The target is a LytTR family transcriptional regulator from Spirosoma.

Target sequence: MYMKKNLPKKQGIKHFEPHSVLYLTGDANYSRIHLLNGKVFLSSYNLKWFAQKWPSFLRLHKQALVNPAYVHHLSVAPTLQSASYVVMQDQVQLPISRRRVSGIVYHFRQV

Starting nanobody, numbered sequentially along its chain: DVQLQASGGGSVQAGGSLRLSCVASQNLSSDIPVGWYRQVPGSQRERVALINSDHILYAGSVEGRFTISRDNAKNSIYLQMNNLKPEDSAVYYCRAVDRRIYWGQGTQVTVSS

A model of the two together, with the target as the first chain:
């Protein structure tokens, strides 16, 4: 599956400056790019591609990739039966898959 | 790891001004997101202001009255607070995001009518 990395062959994709991106969501082989100004763009690249392009972004779930610069706080579930969330600066709540919770919590812990 | 030291809080009458300072233990590049948050007892911390590169966010309740700035040569982040109101009373915390989130110790701001 994971061969030597090649540059993408698609040309003309709109360039997105990562500091303007809040988070990305997946949608049927497309990514939705949610910008700081509230605009949303569709891209034919999937979240895996964006995760490689912007390695500082954090994968919360197979369908969600966030810019940690714009995380407001974490809402960590007290039990394994409840979902944990990232709350973004625009107050959107994005779920964290159970297997990723400990890594996300570690990333955001105060040192 | 980064350590942040916030200062500049105090008591002031409504309409007054305060300037908060936050000093980082090491250089913060202009690409490191920084901000000020505030908290009243029993509530979550809320964002007051945030800088990420040349993008600045303010809480609506402080826009036009507060100005966030940074001086990377001094490893410092500032919050100029003008026309203070009693509802601005809170503990203020500086925050930096450099692979992890770092919080400063709080500084109390008390605004009396």
């Amino acid at each position: 599956m994971y061969m030597k990395k090649n540059l993408p062959k698609k040309q003309g994709i709109k360039h997105f400056e990562p500091h303007s991106v809040l988070y990305l969501t997946g949608d049927a082989n497309y990514s939705r790019i949610h910008l700081l100004n509230g605009k949303v763009f569709l891209s034919s690249y999937n979240l895996k591609w964006f995760a490689q392009k912007w390695p500082s972004f954090l994968r919360l779930h197979k369908q969600a990739l966030v810019n940690p610069a714009y995380v407001h706080h974490l809402s960590v579930a007290p039990t394994l039966q409840s979902a944990s969330y990232v709350v973004m600066q625009d107050q959107v709540q994005l779920p964290i898959s159970r297997r990723r919770v400990s890594g996300i919590v570690y990333h955001f812990r105060q040192v | 790891d980064v350590q942040l030291q916030a200062s500049g809080g105090g008591s002031v009458q409504a309409g007054g001004s305060l300037r908060l300072s936050c000093v980082a233990s090491q250089n913060l590049s202009s690409d490191i997101p920084v901000g000020w948050y505030r908290q009243v007892p029993g509530s979550q911390r809320e964002r007051v202001a945030l800088i990420n590169s040349d993008h600045i966010l303010y809480a609506g309740s402080v826009e036009g009255r507060f100005t966030i700035s940074r001086d990377n040569a001094k490893n410092s982040i500032y919050l100029q607070m003008n026309n203070l109101k009693p509802e601005d009373s809170a503990v203020y915390y500086c925050r930096a995001v450099d692979r992890r989130i770092y919080w400063g110790q709080g500084t109390q701001v008390t605004v009396s009518s």

All structures and binding outcomes here are computed predictions, with no measurements behind them.

## Trial 1: D31E/I101F

Binder D31, in CDR1, grazes target H19, while I101, in CDR3, rests against target F108. Does D31E/I101F at least match the starting design, our first reference?

Result: No, it is predicted to fall far short. Phenylalanine may be too bulky beside target F108, but its effect cannot be separated from that of the longer acid.

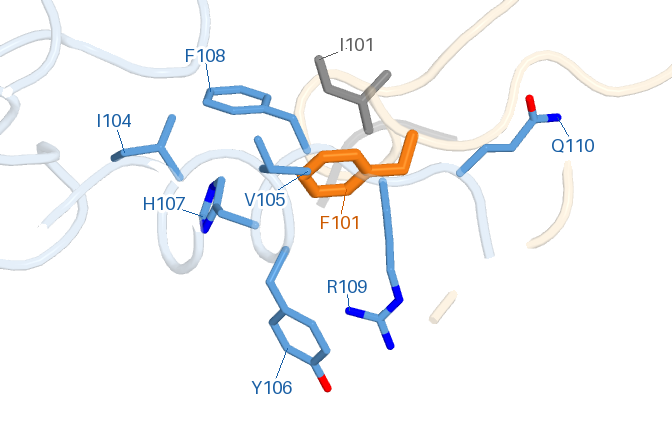
I101F overlaid on the reference pose near target F108, with the old side chain gray, the new one orange and target residues blue. Throughout, dashed lines are the polar contacts of just the one model drawn; the text goes by what most predictions agree on, which may be fewer bonds.

## Trial 2: R95G/R99F/I101L

In CDR3, binder R95 hydrogen-bonds to the backbone of target V71, R99 makes a backbone hydrogen bond with target H107, and I101 meets target F108. After R95G/R99F/I101L, how well does the nanobody bind?

Result: Probably far less well, with no reliable binding pose predicted. Glycine cannot replace the arginine's side-chain hydrogen bond, a plausible cost, though the other mutations may contribute.

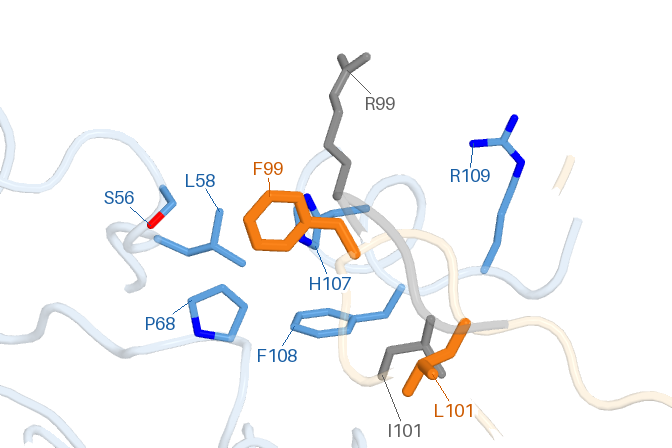
R99F and I101L overlaid on the reference pose near target H107 and F108.

## Trial 3: N52V/S53Y

In CDR2, binder N52 lies against target H19 and Y70 and hydrogen-bonds to the latter. Its neighbor S53 also touches target H19. Is N52V/S53Y bad news for binding?

Result: Yes, the prediction is much worse. Branched valine and large tyrosine may fit poorly where two small polar side chains sat.

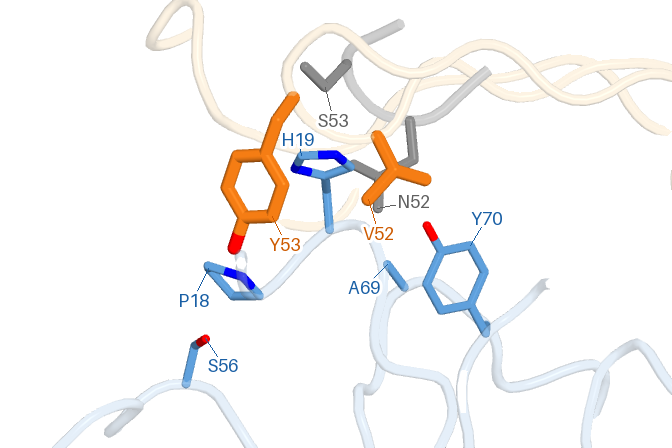
N52V and S53Y beside target H19, A69 and Y70.

## Trial 4: P33R/S53A/R99S

Binder P33, in CDR1, sits on target A69, S53 touches target H19, and R99 has its backbone bond with target H107. Should we expect P33R/S53A/R99S to leave binding intact, or change it?

Result: Expect a large change for the worse. A long, charged arginine may crowd target A69, although no mutation is tested alone here.

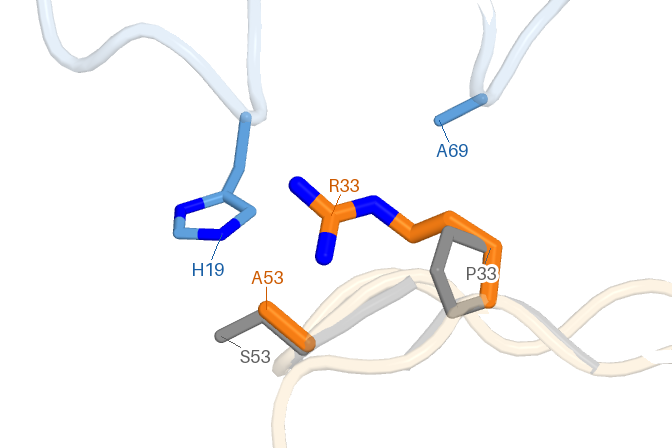
P33R and S53A overlaid on the reference pose near target A69 and H19.

## Trial 5: N52H/L57E/R100Q

Binder N52 contacts target H19 and Y70, and L57, also in CDR2, nestles against target L36, Y70 and Q89. Binder R100 touches and hydrogen-bonds to target Y106, close to the like charge of target R109. Does N52H/L57E/R100Q clear the bar set by the reference?

Result: No, it is predicted to miss by a wide margin. Placing an acid beside the hydrophobic target L36 could outweigh any relief of charge repulsion.

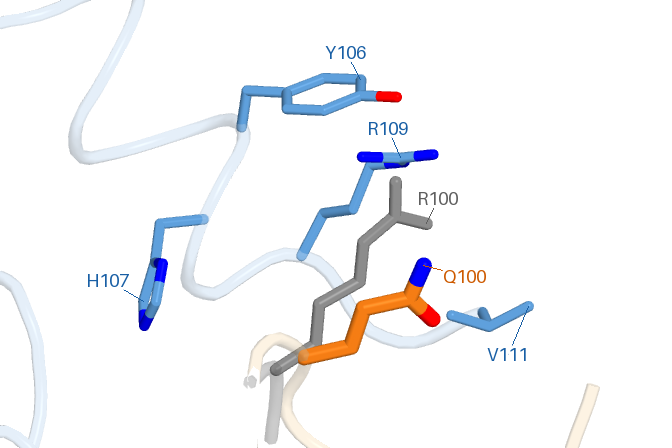
R100Q overlaid on the reference pose near target Y106 and R109.

## Trial 6: N52H

This time only binder N52 changes, the residue that touches target H19 and hydrogen-bonds to target Y70. How well does the nanobody bind after N52H?

Result: Probably far less well, and no dependable pose emerges. In this reference, the larger ring may disrupt the hydrogen bond without finding a fit that compensates.

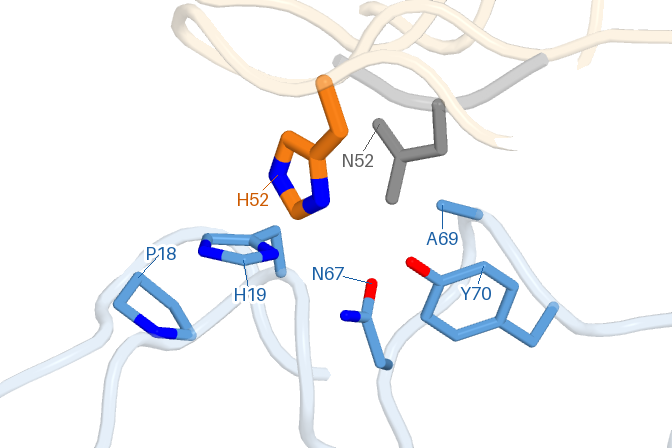
N52H among target H19, A69 and Y70.

## Trial 7: L50V/L57P/R100K

Binder L50 and L57, in CDR2, both lean on target Y70 and Q89, and L57 also reaches target L36. Binder R100 bonds to target Y106. Does L50V/L57P/R100K spell trouble?

Result: Yes, predicted binding drops sharply. Valine shortens a packing side chain, proline can distort the backbone, and lysine offers fewer hydrogen-bond donors. Any of these might be responsible.

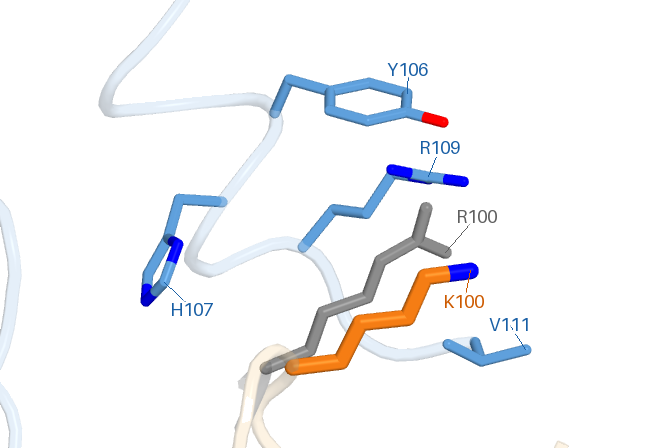
R100K overlaid on the reference pose near target Y106 and R109.

## Trial 8: S53L/R95Q

Binder S53 touches target H19, and R95 bonds to the backbone of target V71. Will S53L/R95Q preserve binding or alter it?

Result: Alter it, with a large predicted loss. Glutamine can donate hydrogen bonds but may lack arginine's reach, and leucine may crowd target H19. The starting design remains the reference.

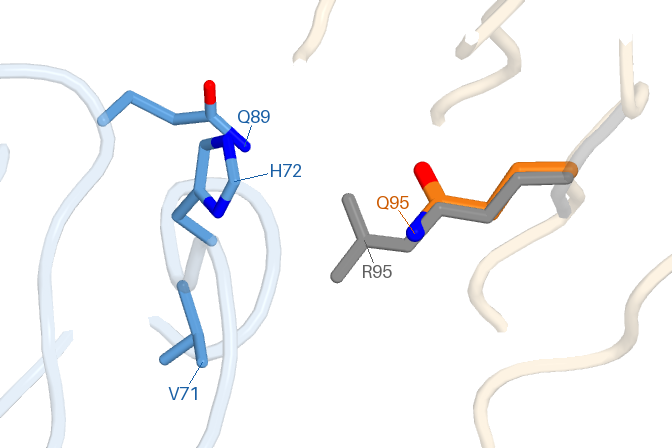
R95Q overlaid on the reference pose near target V71, H72 and Q89.

## Trial 9: D31Q/P33S/R99G

Binder D31 skims target H19, P33 rests on target A69, and R99 makes a backbone bond with target H107. Is D31Q/P33S/R99G at least as good as the reference?

Result: Yes, it is predicted to surpass it and becomes the new reference. Binder S33 keeps the packing on target A69 and adds a hydrogen bond to its backbone, which proline cannot donate. Binder Q31 still only skims target H19, and G99 retains the backbone bond.

Elsewhere, binder R95 gains a bond to the backbone of target H72, while framework R47 loses its bond to that residue and binder Q44 leaves target H73. The serine's hydroxyl is an appealing explanation, but the three mutations share the credit.

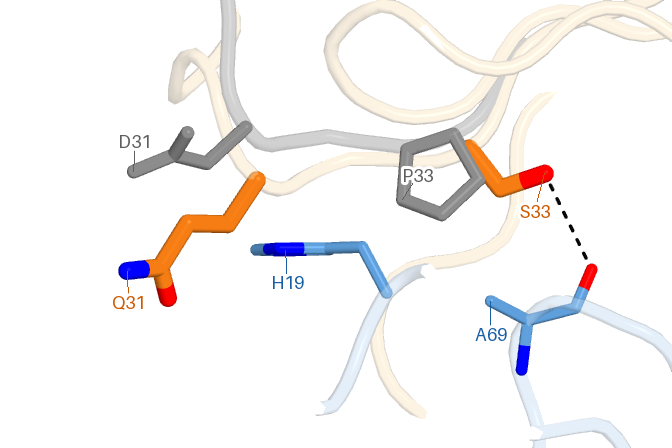
P33S and D31Q beside target A69 and H19.

## Trial 10: I32V

Binder I32, in CDR1, has no lasting contact with the target. After I32V, how well does the nanobody bind?

Result: Probably about as well as before. Valine makes no stable contact either, so the missing methyl group seems to matter little. The reference keeps I32.

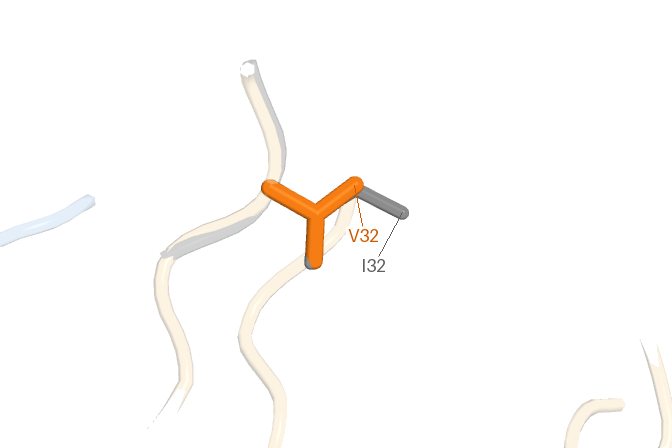
I32V, with no target residue close enough to draw.

## Trial 11: R95P/G99A

Binder R95 now bonds to the backbone of target V71 and H72, and G99 has a backbone bond with target H107. Is R95P/G99A bad news?

Result: Yes, computed binding is far poorer. Proline cannot supply the arginine's hydrogen bonds and may strain the base of CDR3. The alanine's part is unresolved.

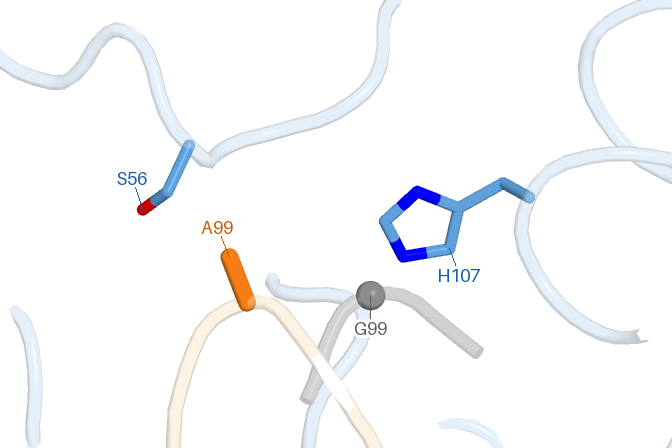
G99A near target S56 and H107.

## Trial 12: R95N/G99T/I101G

Binder R95 holds the backbone of target V71 and H72, G99 bonds with target H107, and I101 lies against target F108. Should binding come through R95N/G99T/I101G unchanged?

Result: No, expect it to worsen greatly. Asparagine is probably too short to stand in for arginine, and glycine leaves no side chain to cover target F108.

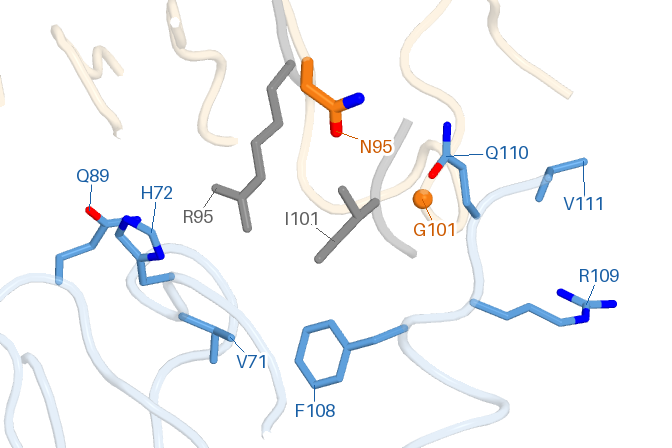
I101G and R95N overlaid on the reference pose near target F108, V71 and H72.

## Trial 13: L50S

Binder L50 presses against target Y70 and Q89. Does L50S measure up to the reference?

Result: No, it is predicted to fall well short. This single mutation points to the leucine itself: small, polar serine probably cannot replace its nonpolar surface against the ring of target Y70.

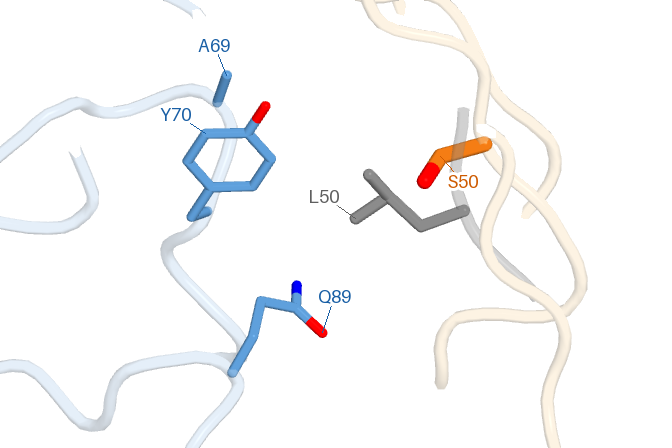
L50S beside target A69, Y70 and Q89.

## Trial 14: Y102R

Binder Y102, at the end of CDR3, rests on target V111. How does binding fare after Y102R?

Result: It is predicted to improve, and Y102R joins the reference. The arginine only brushes target V111, but binder I32 now meets target P68 and A69, and binder N52 also reaches target A69. The local contact does not explain the gain, which may reflect a shift in how the nanobody sits.

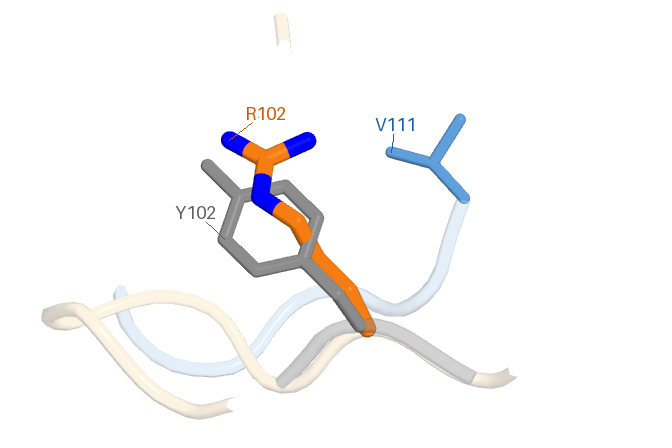
Y102R beside target V111.

## Trial 15: N52H/V97I

Binder N52 touches target H19, A69 and Y70 and hydrogen-bonds to the last. Binder V97, in CDR3, just grazes target P68. Is N52H/V97I bad news for binding?

Result: No, the prediction is good news, and this variant becomes the reference. Binder H52 keeps the same packing partners without the hydrogen bond, and I97 lightly touches target P68, A69, V71 and F108. Binder Q31 gains a hydrogen bond to target H19. Binder R100 gains packing on target F108 but loses a backbone bond with target H107, and binder I32 gives up its new contacts.

Since N52H alone fares poorly in trial 6, histidine's value appears to depend on its surroundings. V97I, the mutations adopted since then, or both may make the difference.

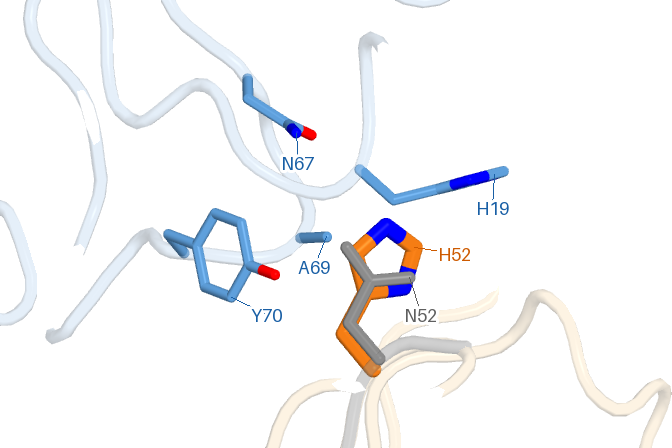
N52H with target H19, N67, A69 and Y70.

## Trial 16: S53A/L57P/I101D

Binder S53 touches target H19, and L57 meets target L36 and Q89. Binder I101 lies against target F108 and Q110, sharing a backbone hydrogen bond with the former. Should we expect S53A/L57P/I101D to leave binding intact?

Result: No, expect a steep decline, so the reference stands. Aspartate puts a charge against the ring of target F108, and proline may deform CDR2. Either could account for the loss.

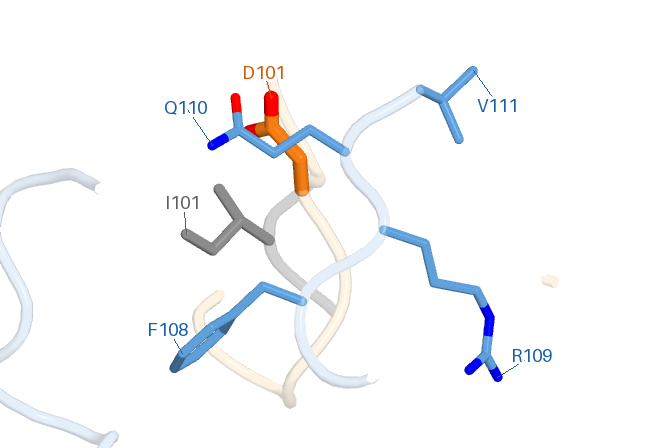
I101D overlaid on the reference pose near target F108, R109 and Q110.

## What the target wants

The best design comes from trial 15. It carries D31Q/P33S/N52H/V97I/R99G/Y102R and is predicted to bind far better than the start, with a confidently modelled interface.

Final sequence: DVQLQASGGGSVQAGGSLRLSCVASQNLSSQISVGWYRQVPGSQRERVALIHSDHILYAGSVEGRFTISRDNAKNSIYLQMNNLKPEDSAVYYCRAIDGRIRWGQGTQVTVSS

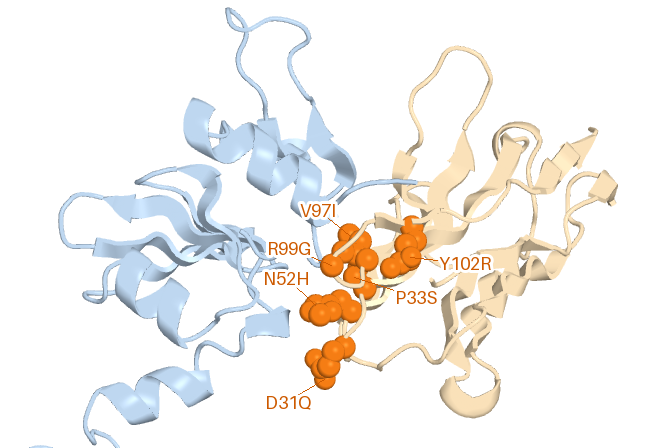
The final complex, with the target pale blue, the binder pale orange and side chains that differ from the start as orange spheres.

The predictions favor aliphatic side chains at three binder positions: L50 against target Y70 and Q89, L57 against target L36 and Q89, and I101 against target F108 and Q110. The evidence is clearest for L50, the only one mutated alone.

They also favor well-placed hydrogen-bonding groups. Small binder S33 reaches the backbone of target A69, and long R95 reaches that of target V71 and H72. Binder Q31 bonds to target H19, and framework Y37 and R47 to target Q89.

Binder H52, S53 and H55 gather around target H19, though histidine at 52 is favored only alongside other mutations. In CDR3, arginine is preferred to tyrosine at 102, while G99 and I97 are supported only within combinations.

The predictions argue against shrinking the aliphatic contacts or replacing them with acids or proline. Every variant that replaces binder R95 or S53 also fares much worse, so both are best kept, although neither is tested alone.